Engineer: The target is a putative HTH-type transcriptional regulator from Desulfovibrionaceae: MDGTELVMVPLVQARLAAGSGSFESSGEVNGRYAFRNEFLSRRGNPAQMVLMRVAGDSMEPKIENDDTVLIDQSQREPRPGQVYAIGVEDMVYLKMIDTLPGKMLLKSYNPAYPPIEVDIEGDLVHGVRIIGHVVWVGRELP

The starting nanobody, numbered sequentially along its chain, is: DVQLQASGGGSVQAGGSLRLSCVASQNVVDFQYQGWYRQVPGSQRERVALISKDKIIYAGSVEGRFTISRDNAKNSIYLQMNNLKPEDSAVYYCRAIYRKFYWGQGTQVTVSS

Co-folded model of the target and the binder:
């Protein structure tokens, strides 16, 4: 493996195709960004990574509106304190996940957004999915 | 423990208008997200309009024709639907995200040609 090799990572819309909970390769792609293979491989599986533009303020101050996040879709097992992309129908949200017996708490950095409780085995699980692990954040300055 | 009550559906000729209302059972000042979805039998629900703190998103098929609004004093969101087309016929559901994910019961909209 050549760690100096560049990997092109697609920038996708924050939308899920057909409500399936996964970013589809047939979805609209707004460009591709080059990263070193070594950099990506140390954070996860480059073949399963996408970039997404952040919309909203729920993760401020750590992740701000118009930031770009790198999401590794191969990492879907919830780990406490880590940030994940969460699919709800066709929408994608960024949340930290704390796990409890039979439940998940979806938490925001912004305290104006209280934790959201998801019952893993209840009706509320329908349409709620972990899409991937957020492993990097980039910010374009004005 | 939050209940959402949708109303305002009905039958209307193509080109007509309807206004849907969704009333929450308790104070909704801090709802994180609210919106409208619709479903045609045999299909998945699709987002029609979503309102968050300061952003509004519409499905492309309704942009320019539908307007979502929120009245926090009345614990309500609205969907003004103008220039209705037969393909807008569906059951419309309101949705809110607060401390859990909530759905309202559907209200039928039928647009005849």
């Amino acid at each position: 493996m050549d760690g100096t090799e560049l990997v092109m990572v697609p920038l996708v819309q924050a939308r899920l195709a057909a409500g399936s909970g996964s970013f589809e390769s047939s979805g609209e792609v707004n460009g591709r960004y080059a990263f070193r293979n070594e950099f990506l491989s140390r954070r996860g599986n480059p073949a399963q990574m996408v970039l997404m533009r952040v919309a909203g303020d729920s993760m401020e101050p750590k992740i701000e509106n118009d930031d770009t996040v790198l999401i590794d879709q191969s990492q879907r097992e919830p780990r406490p304190g880590q940030v994940y992309a969460i699919g709800v129908e066709d929408m994608v949200y960024l949340k930290m996940i704390d796990t409890l017996p039979g439940k998940m708490l979806l938490k925001s950095y912004n305290p104006a957004y209280p934790p959201i409780e998801v019952d893993i085995e209840g009706d509320l699980v329908h349409g709620v999915r972990i899409i991937g692990h957020v492993v990097w954040v980039g910010r374009e300055l004005p | 423990d939050v209940q959402l009550q949708a109303s305002g559906g009905g039958s209307v000729q193509a080109g007509g208008s309807l206004r849907l209302s969704c009333v929450a059972s308790q104070n909704v000042v801090d709802f994180q997200y609210q919106g409208w979805y619709r479903q045609v039998p045999g299909s998945q629900r699709e987002r029609v309009a979503l309102i968050s703190k300061d952003k509004i998103i519409y499905a492309g098929s309704v942009e320019g024709r539908f307007t979502i609004s929120r009245d926090n004093a009345k614990n309500s969101i609205y969907l003004q639907m103008n220039n209705l087309k037969p393909e807008d016929s569906a059951v419309y559901y309101c949705r809110a995200i607060y401390r859990k994910f909530y759905w309202g019961q559907g209200t039928q909209v039928t647009v005849s040609s």

Analyst: Every structure and binding effect here is computed, not measured.

Engineer: In the binder's CDR3, Y98 grazes target P114, P115 and I116, while F101 packs against V88, L106, I116, V118 and V128. True or false: Y98R/F101W strengthens binding.

Analyst: False; predicted binding weakens, and no reliable pose emerges. Tryptophan may crowd that hydrophobic patch, but either substitution could be responsible.

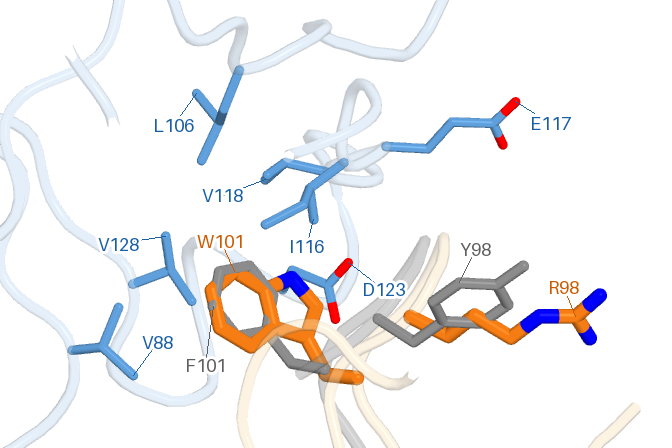
Y98R/F101W near target V88, I116 and V118, with old side chains gray, new ones orange and target residues blue. In every panel, a dashed line is a polar contact in that particular model; the text counts only contacts that most of the models share.

Engineer: Binder Y33, in CDR1, rests on target Y93. Is Y33H/Y98G worth pursuing?

Analyst: Not for binding, which is predicted to stay about the same. H33 keeps that contact and G98 still brushes the target, suggesting neither tyrosine is essential.

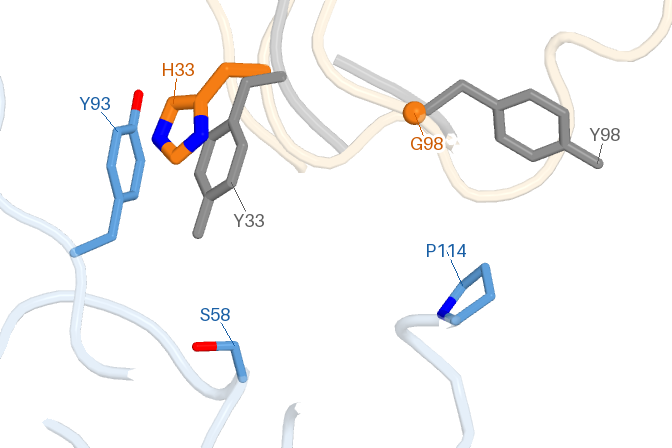
Y33H/Y98G with target Y93 and P114.

Engineer: Binder I97, in CDR3, packs against target I116. Characterise the outcome of I97S/F101W.

Analyst: Greatly impaired predicted binding, with no dependable pose. Shrinking one hydrophobic side chain while enlarging another may spoil the fit around target I116.

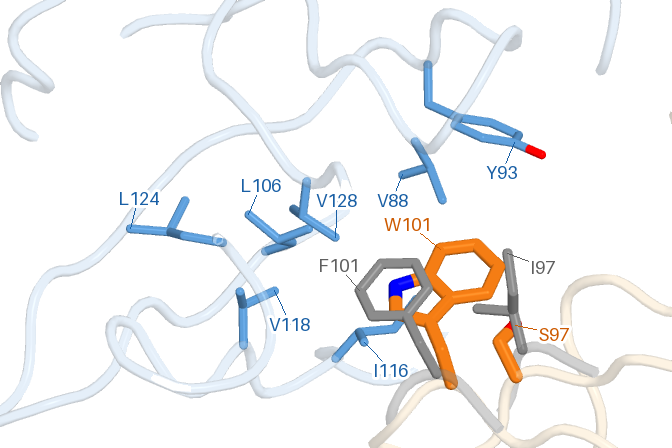
I97S/F101W with target V88, I116 and V118.

Engineer: Where does Y33F/F101Y land relative to the baseline, still our starting design? It removes a hydroxyl beside target Y93 and adds one at the hydrophobic patch.

Analyst: Far below it in the predictions, without a trustworthy pose. Burying a hydroxyl could be costly, though this pair cannot establish that.

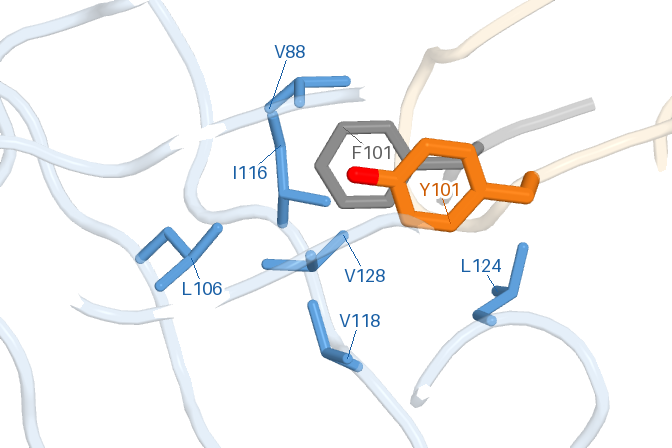
F101Y with target V88, L106, I116 and V118.

Engineer: Binder S52, in CDR2, has no steady target contact. Does S52D make a weaker or stronger partner?

Analyst: Stronger, the predictions suggest, and it becomes the baseline. D52 reaches target Y93, which plausibly outweighs lost framework packing against target M91 and E89.

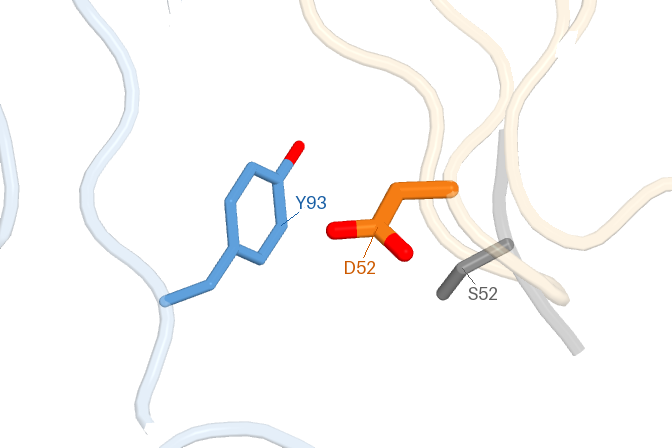
S52D with target Y93.

Engineer: Binder R95, in CDR3, forms a salt bridge with target E89, and F101 still occupies the hydrophobic patch. True or false: R95Y/F101D strengthens binding.

Analyst: False; predicted binding is much weaker, and the pose is uncertain. Removing a charge pair and putting a carboxylate among hydrophobic residues could both hurt.

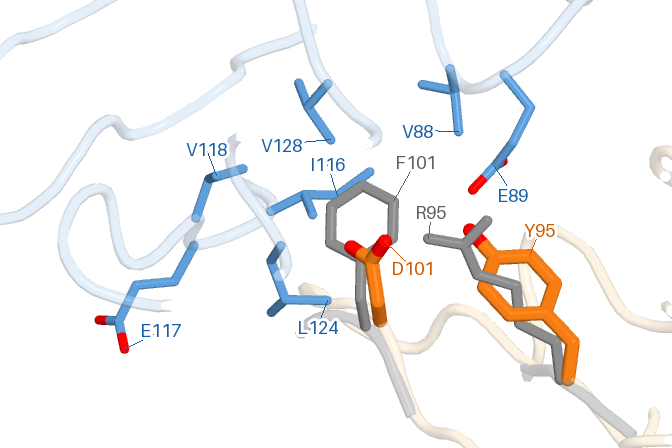
R95Y/F101D laid onto the earlier pose, with target V88, E89 and V118.

Engineer: Is R95S alone, at that same salt bridge, worth pursuing?

Analyst: No, it is predicted to bind worse. Serine makes no lasting target contact, so arginine's reach and positive charge probably matter beside target E89.

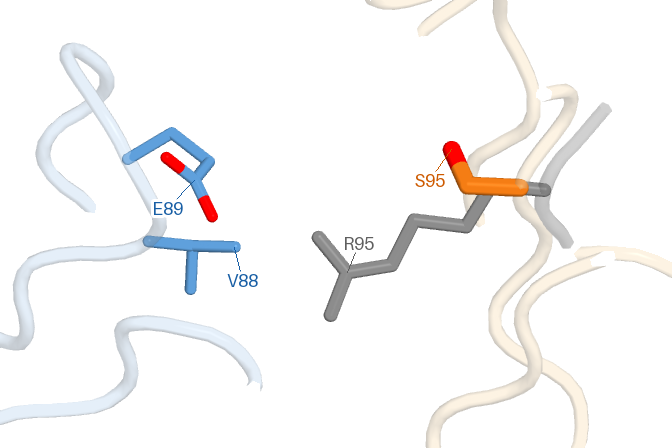
R95S with target V88 and E89.

Engineer: Binder R99, in CDR3, packs against target P114 and shares a backbone hydrogen bond with E117. Characterise R99Y.

Analyst: Impaired binding, as modelled. The backbone bond survives but the proline contact goes, perhaps because a rigid ring fits poorly there.

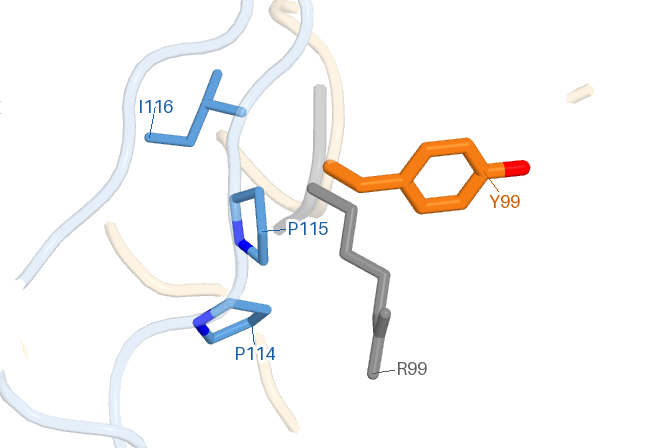
R99Y with target P114, P115 and I116.

Engineer: Binder L50, in CDR2, grazes target M91, while F101 touches V88, I116, V118 and V128. Where does L50M/F101M land?

Analyst: On par with the baseline, computationally. M50 skims target Y93 instead, and M101 keeps V88, I116 and V128. A flexible hydrophobic chain can apparently stand in for the ring.

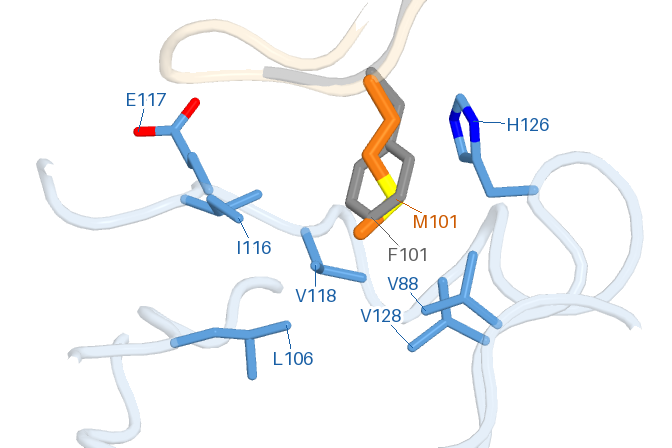
F101M with target V88, I116, V118 and V128.

Engineer: Binder D30, in CDR1, lacks a steady contact, while R99 lies against target P114 and E117. Is D30H/R99T a weaker or stronger partner?

Analyst: Stronger by prediction, so both substitutions join the baseline. H30 packs against target A112 and Y113, and T99 preserves arginine's contacts. Binder Q32 trades target P114 and I116 for Y93 and K95, and binder Y33 gains a hydrogen bond to target E89. CDR1's new fit may explain the gain, but neither substitution is isolated.

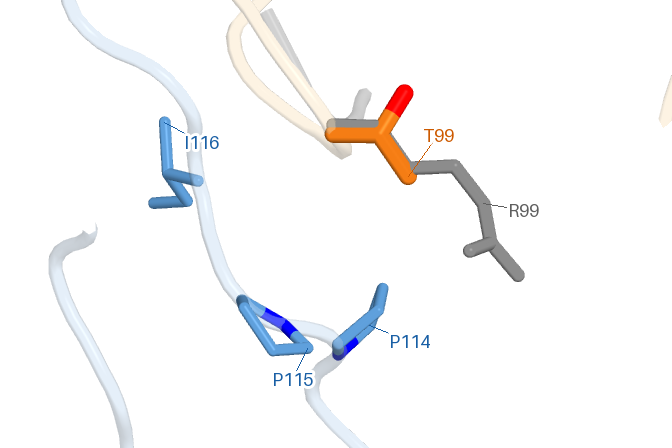
R99T with target P114, P115 and I116.

Engineer: Binder Y98 now rests on target P114, and F101 on V88, I116, D123 and V128. True or false: Y98W/F101Y strengthens binding.

Analyst: False; computed binding falls sharply. W98 keeps the proline contact, but Y101 loses target V88 and I116, and binder I97 also leaves V88. The hydrophobic cluster seems to loosen.

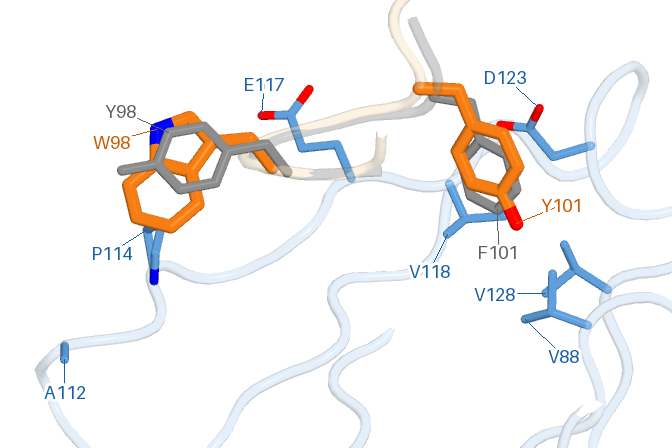
Y98W/F101Y with target V88, P114, D123 and V128.

Engineer: Binder R95 pairs with target E89, and T99 meets P114 and E117. Is R95H/T99H worth pursuing?

Analyst: No, it is expected to bind far worse. The salt bridge and position 99's proline contact vanish, the pose shifts, and binder H30 leaves its partners. Shorter and mostly neutral, histidine probably cannot replace arginine at 95.

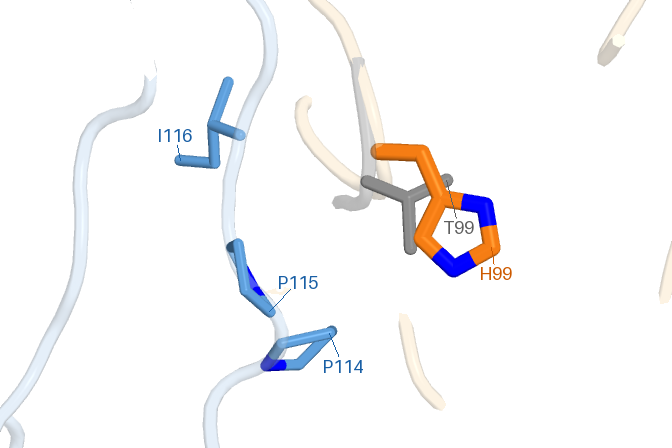
T99H with target P114, P115 and I116.

Engineer: Binder Q32, in CDR1, packs against target Y93 and Y113 and hydrogen-bonds to K95; T99 still meets P114 and E117. Characterise Q32F/T99L.

Analyst: Severely impaired predicted binding. F32 touches target Y93 and I116, and L99 keeps threonine's contacts, but binder H30 loses target A112 and Y113. Added bulk at either position may displace CDR1.

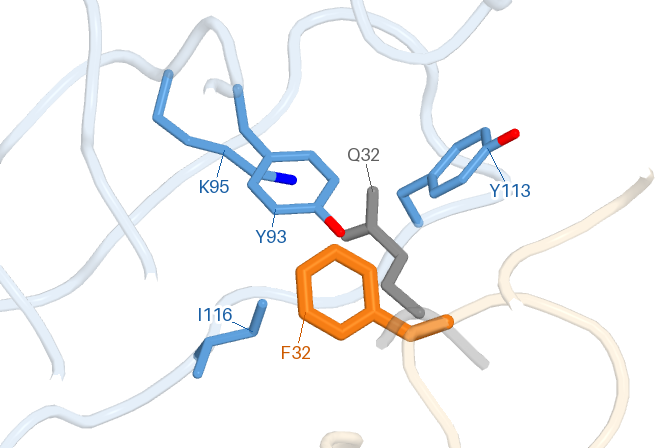
Q32F with target Y93, K95, Y113 and I116.

Engineer: Where does F101Y alone land, starting from contacts with target V88, I116, D123 and V128?

Analyst: Below the baseline in predicted binding. Tyrosine retains only V128, and binder I97 slips off target V88. The hydroxyl is the sole difference, so this patch likely disfavors its polarity or extra length.

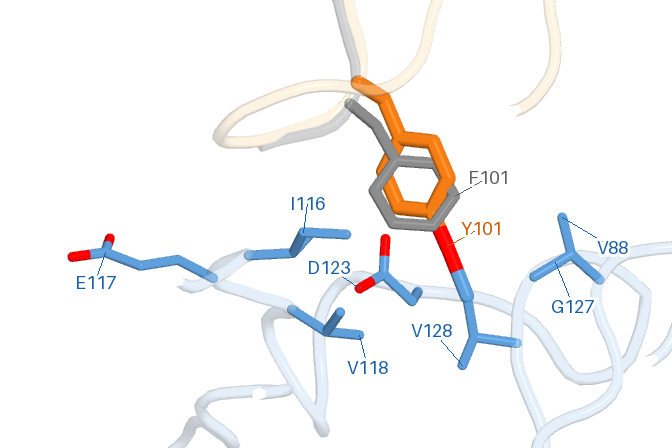
F101Y with target V88, I116, D123 and V128.

Engineer: Binder Q32 touches target Y93, K95 and Y113. Binder Y33 packs against target V88, E89, M91 and Y93, hydrogen-bonding to E89. Is Q32L/Y33L a weaker or stronger partner?

Analyst: Stronger, as computed, making it the baseline. L32 packs against target Y93 and I116, and L33 against E89 and M91. Both old hydrogen bonds go, while framework R47 gains one to target E89's backbone. Leucines may fit this largely hydrophobic surface better, although the credit cannot be divided.

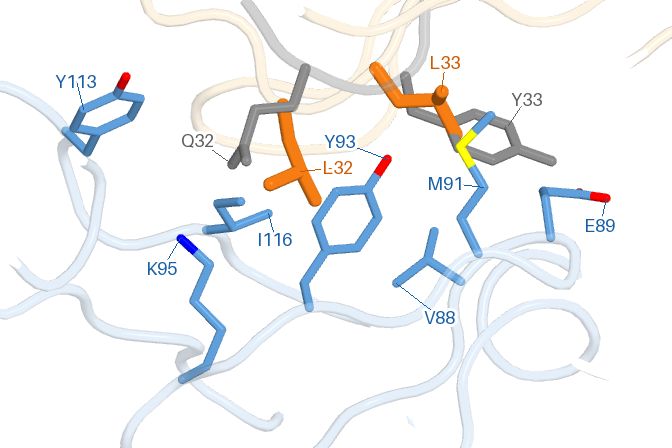
Q32L/Y33L with target E89, M91, Y93 and I116.

Engineer: Binder D54, in CDR2, touches target A55, and I97 touches I116. True or false: D54N/I97V strengthens binding.

Analyst: False; predicted binding is essentially unchanged. Both contacts persist, suggesting that 54 needs no charge and 97 tolerates a smaller hydrophobe.

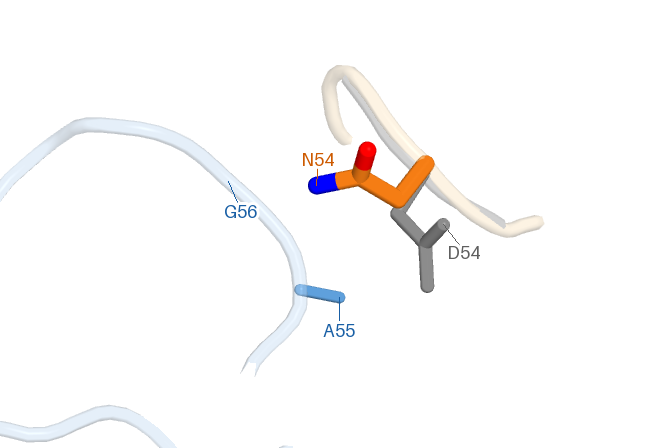
D54N with target A55 and G56.

Engineer: Binder K53, in CDR2, forms a salt bridge with target D57 and a hydrogen bond with Y113. Is K53D worth pursuing?

Analyst: Not for binding; the prediction hardly moves. Aspartate loses both interactions, so the contacts don't explain the tie, and the baseline stays.

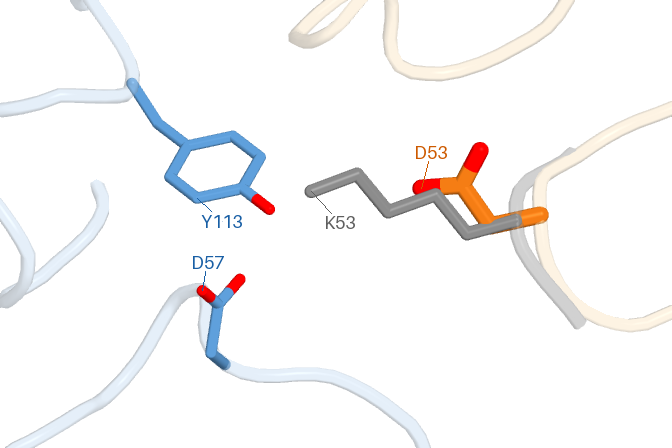
K53D with target D57 and Y113.

Engineer: Which design is best overall?

Analyst: The one carrying D30H/Q32L/Y33L/S52D/R99T, predicted to bind far better than the start, with a confidently modelled interface: DVQLQASGGGSVQAGGSLRLSCVASQNVVHFLLQGWYRQVPGSQRERVALIDKDKIIYAGSVEGRFTISRDNAKNSIYLQMNNLKPEDSAVYYCRAIYTKFYWGQGTQVTVSS

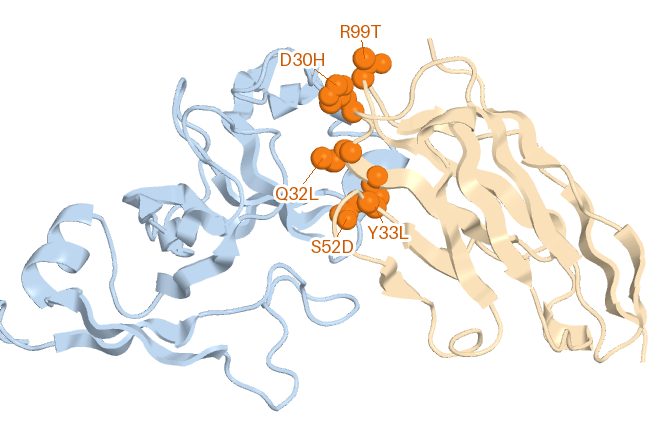
The final complex, with the target pale blue, the binder pale orange and changed side chains as orange spheres.

Engineer: What does this target want from a binder?

Analyst: The predictions favor hydrophobic packing against its strands, with charge pairing at target E89. Binder 101 suits phenylalanine near target V118 and V128, with methionine apparently tolerated, and 97 suits isoleucine or valine against target I116. Binder R95 and R47 supply positive charge to target E89, with R47 also reaching D90.

They also favor binder D52 against target Y93, leucines together at 32 and 33 across target M91, Y93 and I116, and the combination of H30 beside target A112 and Y113 with T99 along target P114 and E117. Binder 53 and 54 look permissive.

They disfavor losing binder R95 or placing tyrosine at 99 or 101. Tryptophan or aspartate at 101, serine at 97 and phenylalanine at 32 also look risky, though that evidence comes only from paired substitutions.